Q: What are the target and the starting design?

A: The target is an archaeal thioredoxin: MLHLNSSNFYEVLNKYPLVVVDFWAEWCMPCRALEPILESIFKKYAGKAIFAKLNVDDEPEIASRGGITNIPTIIVYGNGKEVERFVGFSPFTIYGLEEALRRLSRW

The starting design is a helical minibinder of 86 residues: NEEEEEEEEFANFALDMVSLGRQAAKEGKFEDPEIEKQFEEVADKVEEKAKKKGKKKEYIEFLQEFFKSKEFVKILEELLKIMENN

Here is the predicted structure of the unmutated complex.
């Protein structure tokens, strides 16, 4: 997965039509548990969506502008704009992400 | 407080997964019998450990280890497929 920071965050969102961003931190054990699941989903959508990560401790201003108040949070961006947001570590948020990708990757 | 929120999040995930999988097993919706067996073993442990007062640390450690495992990913993928077909 691609690592985002202040130098590439907006560039990546504007360059690719479908971008999934995982907002995480080192201290967040649920975020760490989510990672292998996201890797599995990423492989299914390789070539259709960009999967990326943003560490909220390294990029607090981007996290704040995105309204990130809990982690993990996954935001799906379509053409540079947020179109879906999934907060927390649950089977339902993971299902929601996959459903959104199925819908958004068919254009 | 953050540690307690994360522990609660793990526990809630485990209970949600157990609930989804128990219903799926009752309805005969598991496609892979080996994954169903693995799920049932994990679900039994979750239910047992969640009941024991004074053993919260042991329960959380079990969940942390399980959520790092390939077993977790395989079980979750099967359950997500079952949810999709509902």
């Amino acid at each position: 997965m691609l690592h985002l920071n202040s130098s590439n965050f907006y560039e990546v969102l504007n360059k690719y039509p479908l971008v999934v961003v995982d907002f995480w931190a080192e201290w967040c054990m649920p975020c760490r548990a989510l990672e292998p699941i996201l890797e599995s989903i990423f492989k299914k959508y390789a070539g259709k969506a960009i999967f990326a990560k943003l560490n909220v401790d390294d990029e607090p201003e981007i996290a704040s502008r995105g309204g990130i108040t809990n982690i993990p949070t996954i935001i799906v961006y379509g053409n540079g704009k947020e179109v879906e947001r999934f907060v927390g570590f649950s089977p339902f948020t993971i299902y929601g992400l996959e459903e959104a990708l199925r819908r958004l990757s068919r254009w | 407080n953050e540690e307690e929120e994360e522990e609660e999040e793990f526990a809630n995930f485990a209970l949600d997964m157990v609930s989804l999988g128990r219903q799926a097993a009752k309805e005969g919706k598991f496609e892979d019998p080996e994954i169903e067996k693995q799920f049932e073993e994990v679900a039994d442990k979750v239910e047992e450990k969640a009941k024991k007062k004074g053993k919260k640390k042991e329960y959380i450690e079990f969940l942390q280890e399980f959520f790092k495992s390939k077993e977790f990913v395989k079980i979750l993928e099967e359950l997500l497929k079952i949810m999709e077909n509902n």

The structures and binding effects described here, however plausible, are computed rather than measured.

Q: How does the binder sit?

A: Its first helix lays F10 against target M29, P30, A33 and F89, and F13 against target F89, S90, P91 and I94. Binder F67, on the third helix, also meets target F89. The fourth helix runs along target P36, I37, I94 and Y95, ending in a salt bridge from binder E84 to target R102. Each candidate mutates the parent, the best design so far.

Q: Which way does binding move with F67P?

A: Sharply downward, in the prediction. Binder F67 rests on target F89, whereas the candidate has no reliable placement. Proline removes the aromatic ring and probably disrupts the helix.

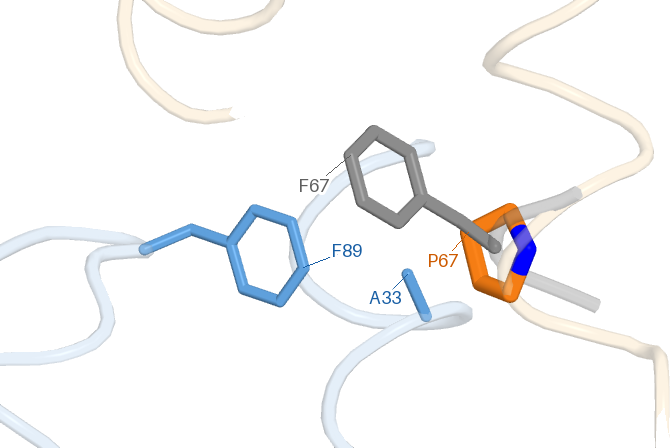
F67P overlaid on the parent's pose near target A33 and F89, with the old side chain gray, the new one orange and target residues blue. Throughout, dashed lines are the polar contacts of just the one model drawn; the description keeps to bonds found in a majority of the models.

Q: Is F10Q+M83F an improvement?

A: No, a large predicted regression, with no dependable pose. Binder F10 covers the hydrophobic patch around target M29 and F89, and binder M83 touches target Y95. Polar glutamine may suit that patch poorly, but either mutation could be responsible.

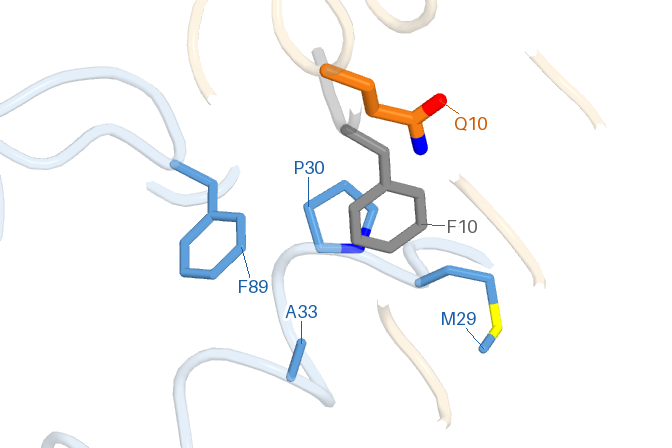
F10Q beside target M29, P30, A33 and F89.

Q: Does E9Q strengthen the binder's hold?

A: Yes, the modelled hold is stronger, and this becomes the parent. Binder Q9 stops packing on target F89 but keeps the hydrogen bond to its backbone, adding another to the backbone of target I71. An amide can both donate and accept hydrogen bonds, which plausibly suits exposed backbone better than glutamate does.

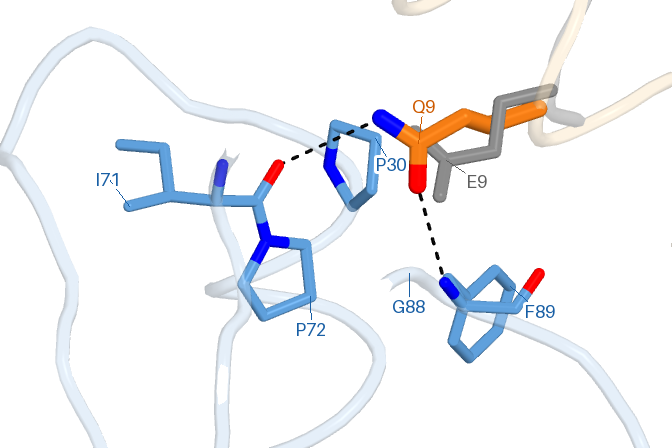
E9Q beside target P30, I71 and F89.

Q: Does F10S+L80Y strengthen binding?

A: No, binding is predicted to be far weaker, and the pose is uncertain. Serine probably leaves the patch under binder F10 uncovered, while tyrosine may crowd the spot where binder L80 meets target I94 and Y95.

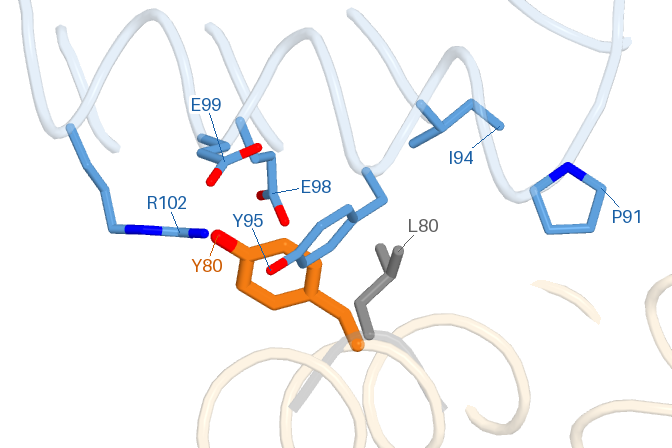
L80Y overlaid on the parent's pose near target I94 and Y95.

Q: Is F10Y+L20M better, worse or the same as the parent?

A: Much worse, as computed. Binder Y10 loses target A33, and binder M20 keeps target P91 but loses F92. The hydrogen bond from binder E77 to target S40 also disappears, so these modest substitutions seem to disturb the fit more widely.

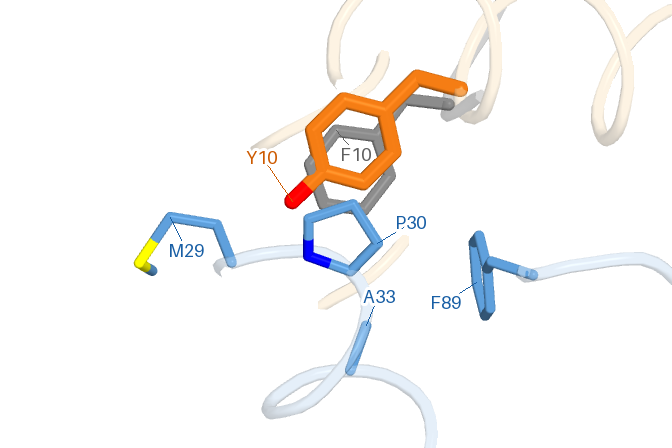
F10Y beside target M29, P30, A33 and F89.

Q: In which direction does E2V+M83F take binding?

A: Far downward, by prediction. Binder V2 touches target W27 as glutamate does. Binder F83 keeps target Y95 and hydrogen-bonds to it through its backbone, but loses target F92. Flexible methionine may fit between those rings better, though neither mutation is tested alone.

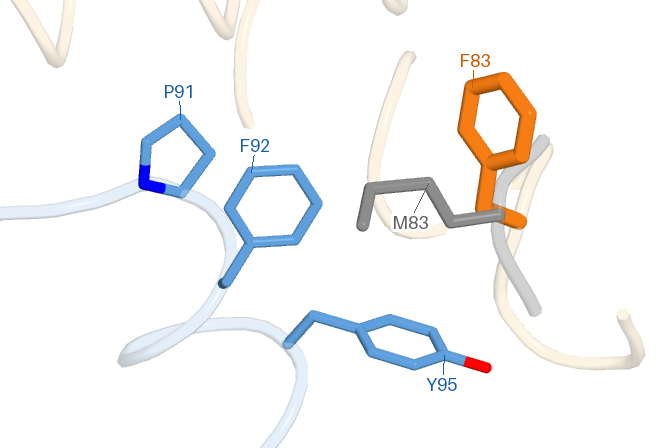
M83F beside target F92 and Y95.

Q: Does F10M+F67V improve on the parent?

A: No, it is an expected regression. Binder M10 keeps target M29, P30 and F89 but loses A33, which binder V67 picks up while leaving F89. Binder F72 loses target F89 too, so thinner packing around that ring may be the cost.

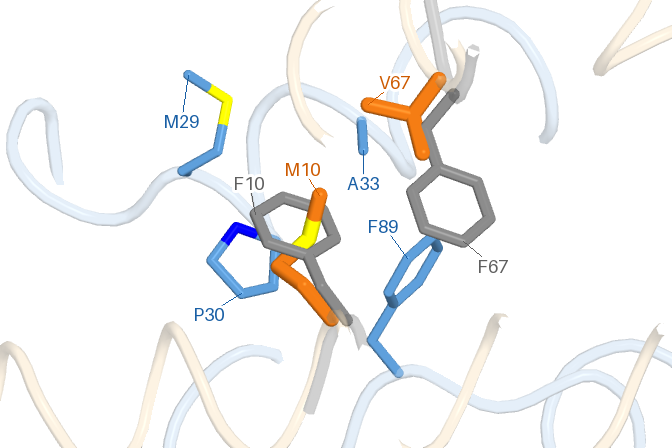
F10M+F67V beside target M29, P30, A33 and F89.

Q: Does F10M+E84R tighten the hold on the target?

A: Yes, predicted binding strengthens, and both mutations are carried forward. Binder M10 touches only target M29, but binder F67 now reaches target A33. Binder R84 trades the salt bridge with target R102 for one with target E98, while staying near R102's like charge. The contacts do not clearly explain the gain.

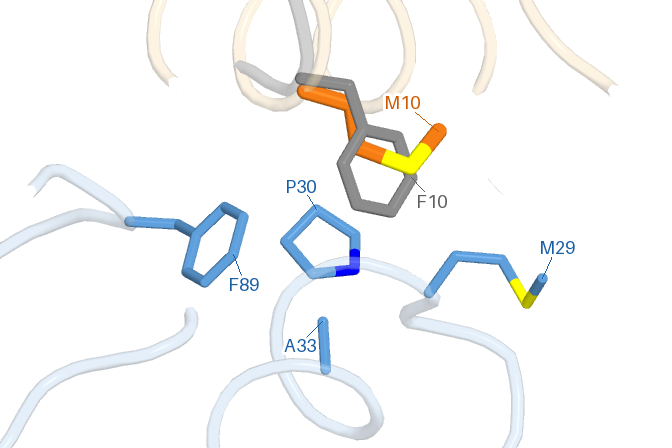
F10M beside target M29, P30, A33 and F89.

Q: Does E6W make binding stronger?

A: No, modelled binding stays about the same, so the parent stands. Binder W6 keeps target W27, C28 and P30 and adds I71, but gives up glutamate's hydrogen bond to the backbone of target M29. These changes may cancel.

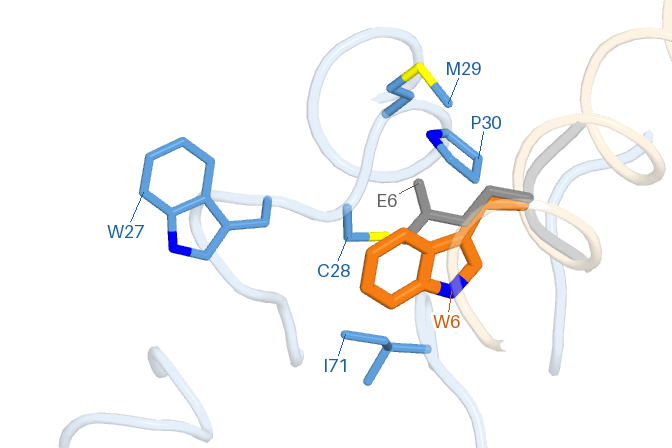
E6W beside target W27, C28, M29, P30 and I71.

Q: How does F13L+L76Y compare with the parent?

A: It is predicted to be far worse. Binder L13 keeps only target F89. Binder Y76 extends from target I37 to the vacated S90, P91 and I94, while binder Q9 loses its hydrogen bond to target F89. Tyrosine apparently cannot stand in for the ring at position 13.

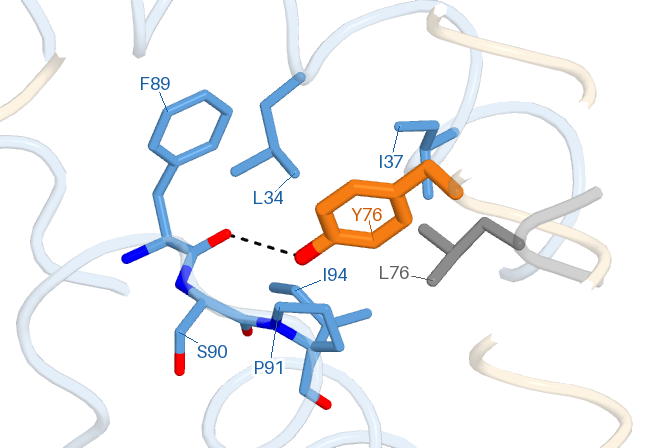
L76Y beside target I37, F89, S90, P91 and I94.

Q: Where does binding go with F13Y?

A: Steeply down in the model, with no trustworthy pose. The only addition is a hydroxyl, suggesting that binder F13's niche among target F89, S90, P91 and I94 has little room for an extra polar group.

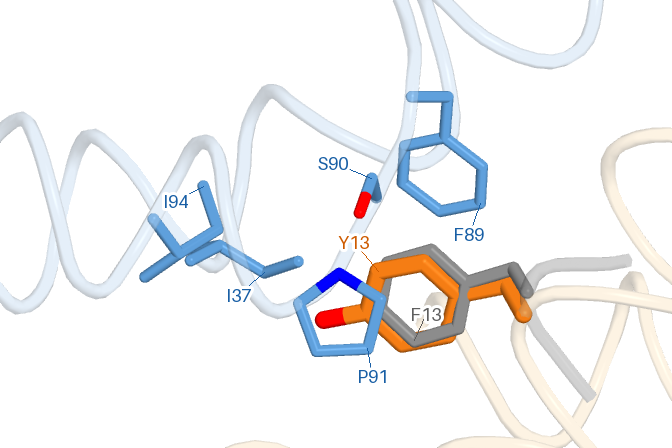
F13Y beside target F89, S90, P91 and I94.

Q: Does F67R+R84H represent an improvement?

A: No, a major computed regression, without a settled pose. Arginine brings charge where binder F67 meets nonpolar target A33 and F89, and histidine probably cannot keep binder R84's bridge to target E98. Either could contribute.

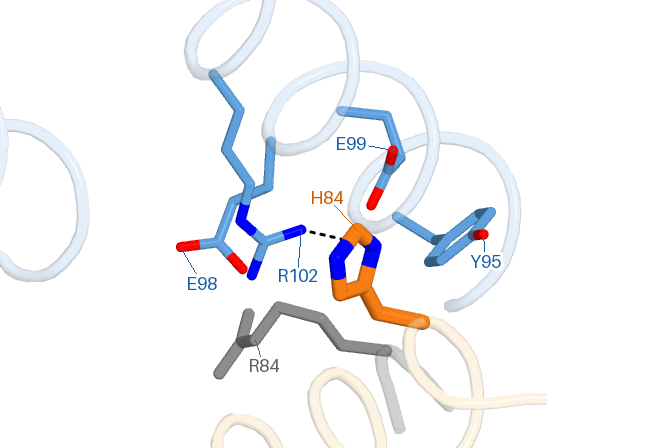
R84H beside target E98 and R102.

Q: Does V73L+E77D give a firmer hold?

A: Yes, the expected hold is firmer, and this is the new parent. Binder L73 covers target P36 and I37, as valine does. Binder D77 replaces a hydrogen bond to target S40 with a salt bridge to target K44, and binder M10 regains target P30, A33 and F89. The pair may seat the whole binder better.

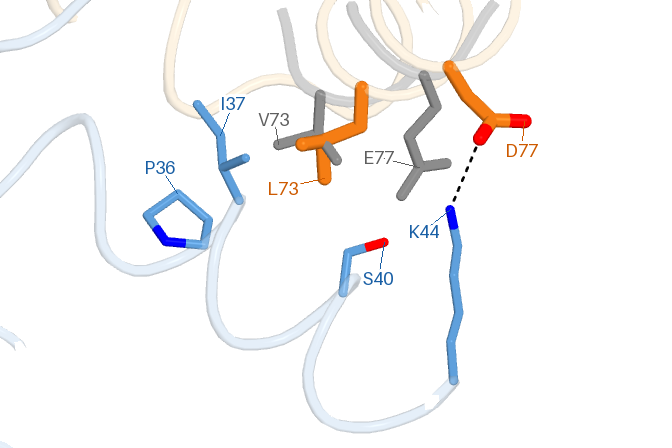
V73L+E77D beside target P36, I37, S40 and K44.

Q: Is binding strengthened by E6G+R84E?

A: No, predicted binding is roughly unchanged, and the parent stays. Binder G6 merely grazes target P30, abandoning W27, C28 and M29. Binder R84 no longer bridges to target E98 in this parent, and E84 restores the bridge to target R102. Gain may offset loss, or both positions may be tolerant.

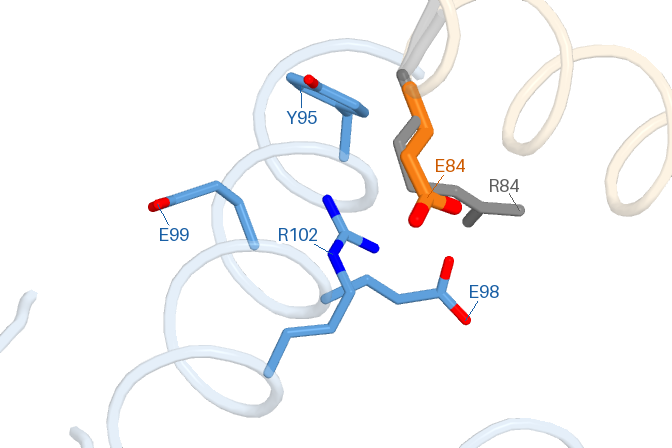
R84E beside target E98 and R102.

Q: Is M83S+R84Q better, worse or no different?

A: Far worse, by prediction. Binder S83 keeps target Y95 but loses F92, binder Q84 still touches target R102, and binder D77 loses its bridge to target K44. Serine may be too small to secure this end of the helix, though glutamine could contribute.

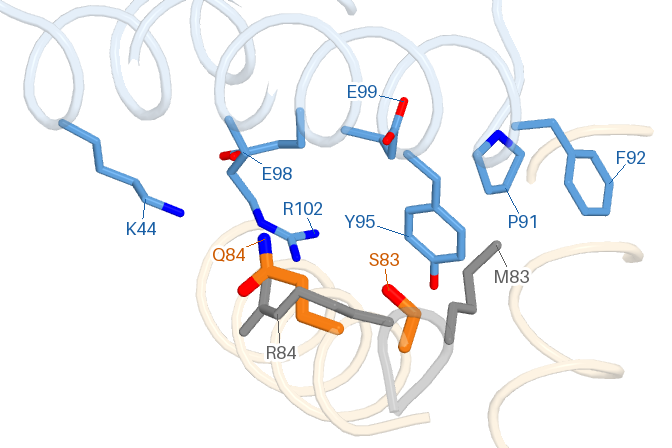
M83S+R84Q near target K44, F92, Y95 and R102.

Q: Which way does L80D+M83A shift binding?

A: Strongly downward, as modelled, and the candidate cannot be placed reliably. Binder L80 and M83 together cover target F92, I94 and Y95. A carboxylate and a methyl group probably replace that hydrophobic packing poorly.

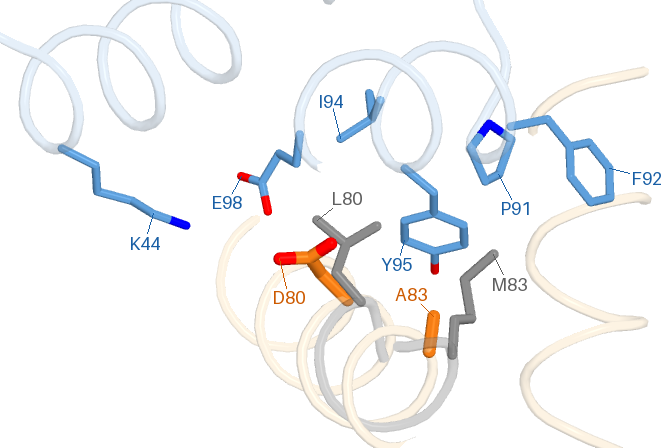
L80D+M83A beside target F92, I94 and Y95.

Q: Is Q9H+L80E an improvement in binding?

A: No, a large expected regression, with the pose unresolved. Histidine may not reproduce binder Q9's hydrogen bonds to the target backbone, and glutamate puts charge where binder L80 meets target I94 and Y95.

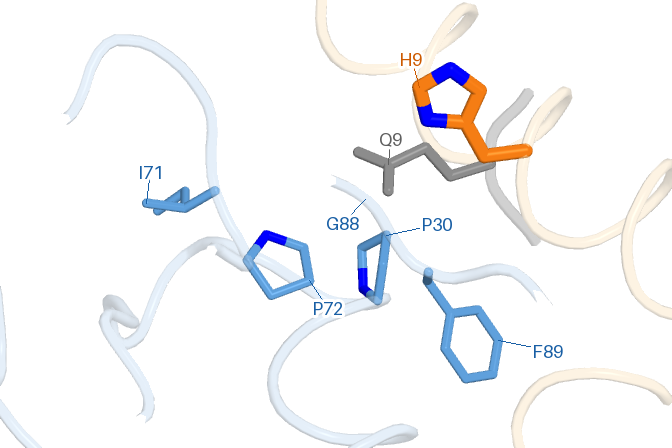
Q9H beside target P30, I71 and F89.

Q: Does Q9I+D16G strengthen the binder's grip?

A: No, the computed grip is far weaker, and no convincing pose emerges. Isoleucine's side chain cannot hydrogen-bond to target I71 or F89. Glycine removes binder D16's packing on target P91 and F92 and may loosen the helix.

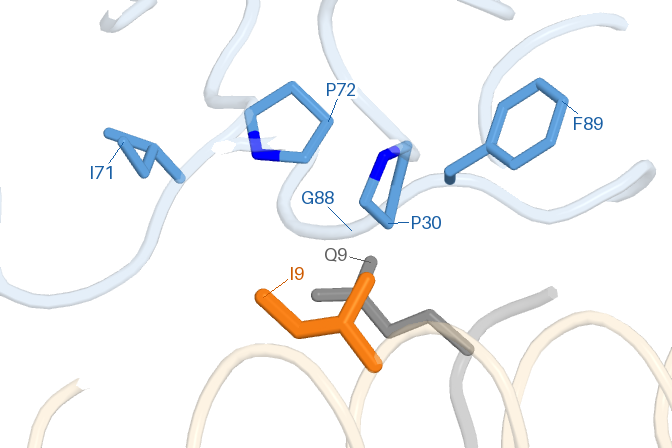
Q9I beside target P30, I71 and F89.

Q: Which design is best overall?

A: The one carrying E9Q+F10M+V73L+E77D+E84R, which has a confidently modelled interface and is predicted to bind far better than the start: NEEEEEEEQMANFALDMVSLGRQAAKEGKFEDPEIEKQFEEVADKVEEKAKKKGKKKEYIEFLQEFFKSKEFLKILDELLKIMRNN

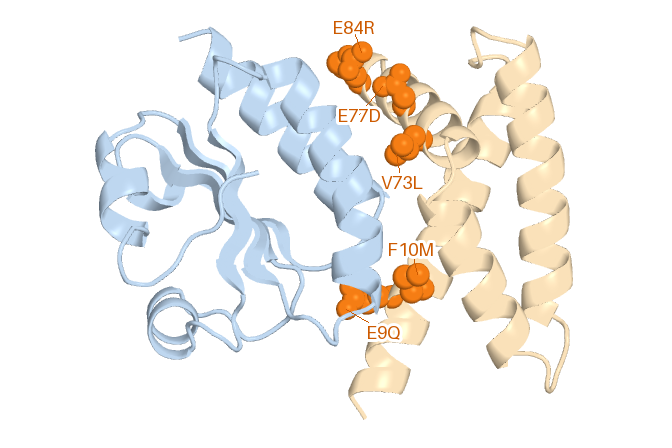
The final complex, with the target pale blue, the binder pale orange and the side chains that differ from the start as orange spheres.

Q: What does this target want from a binder?

A: The predictions favor hydrophobic packing around target F89: phenylalanine at binder positions 13 and 67, and methionine or phenylalanine at 10. Along the fourth helix, they favor leucines at 73 and 76 against target I37, with L80 and M83 covering target F92, I94 and Y95. The preferred polar residues are glutamine at 9, bonding to the backbone of target I71 and F89, and aspartate at 77, facing target K44. Positions 6 and 84 appear more forgiving.

The clearest things to avoid are tyrosine at 13 and proline at 67. Polar or charged residues at 10, 67 and 80, and phenylalanine or small residues at 83, also look unfavorable, though that evidence comes from paired mutations.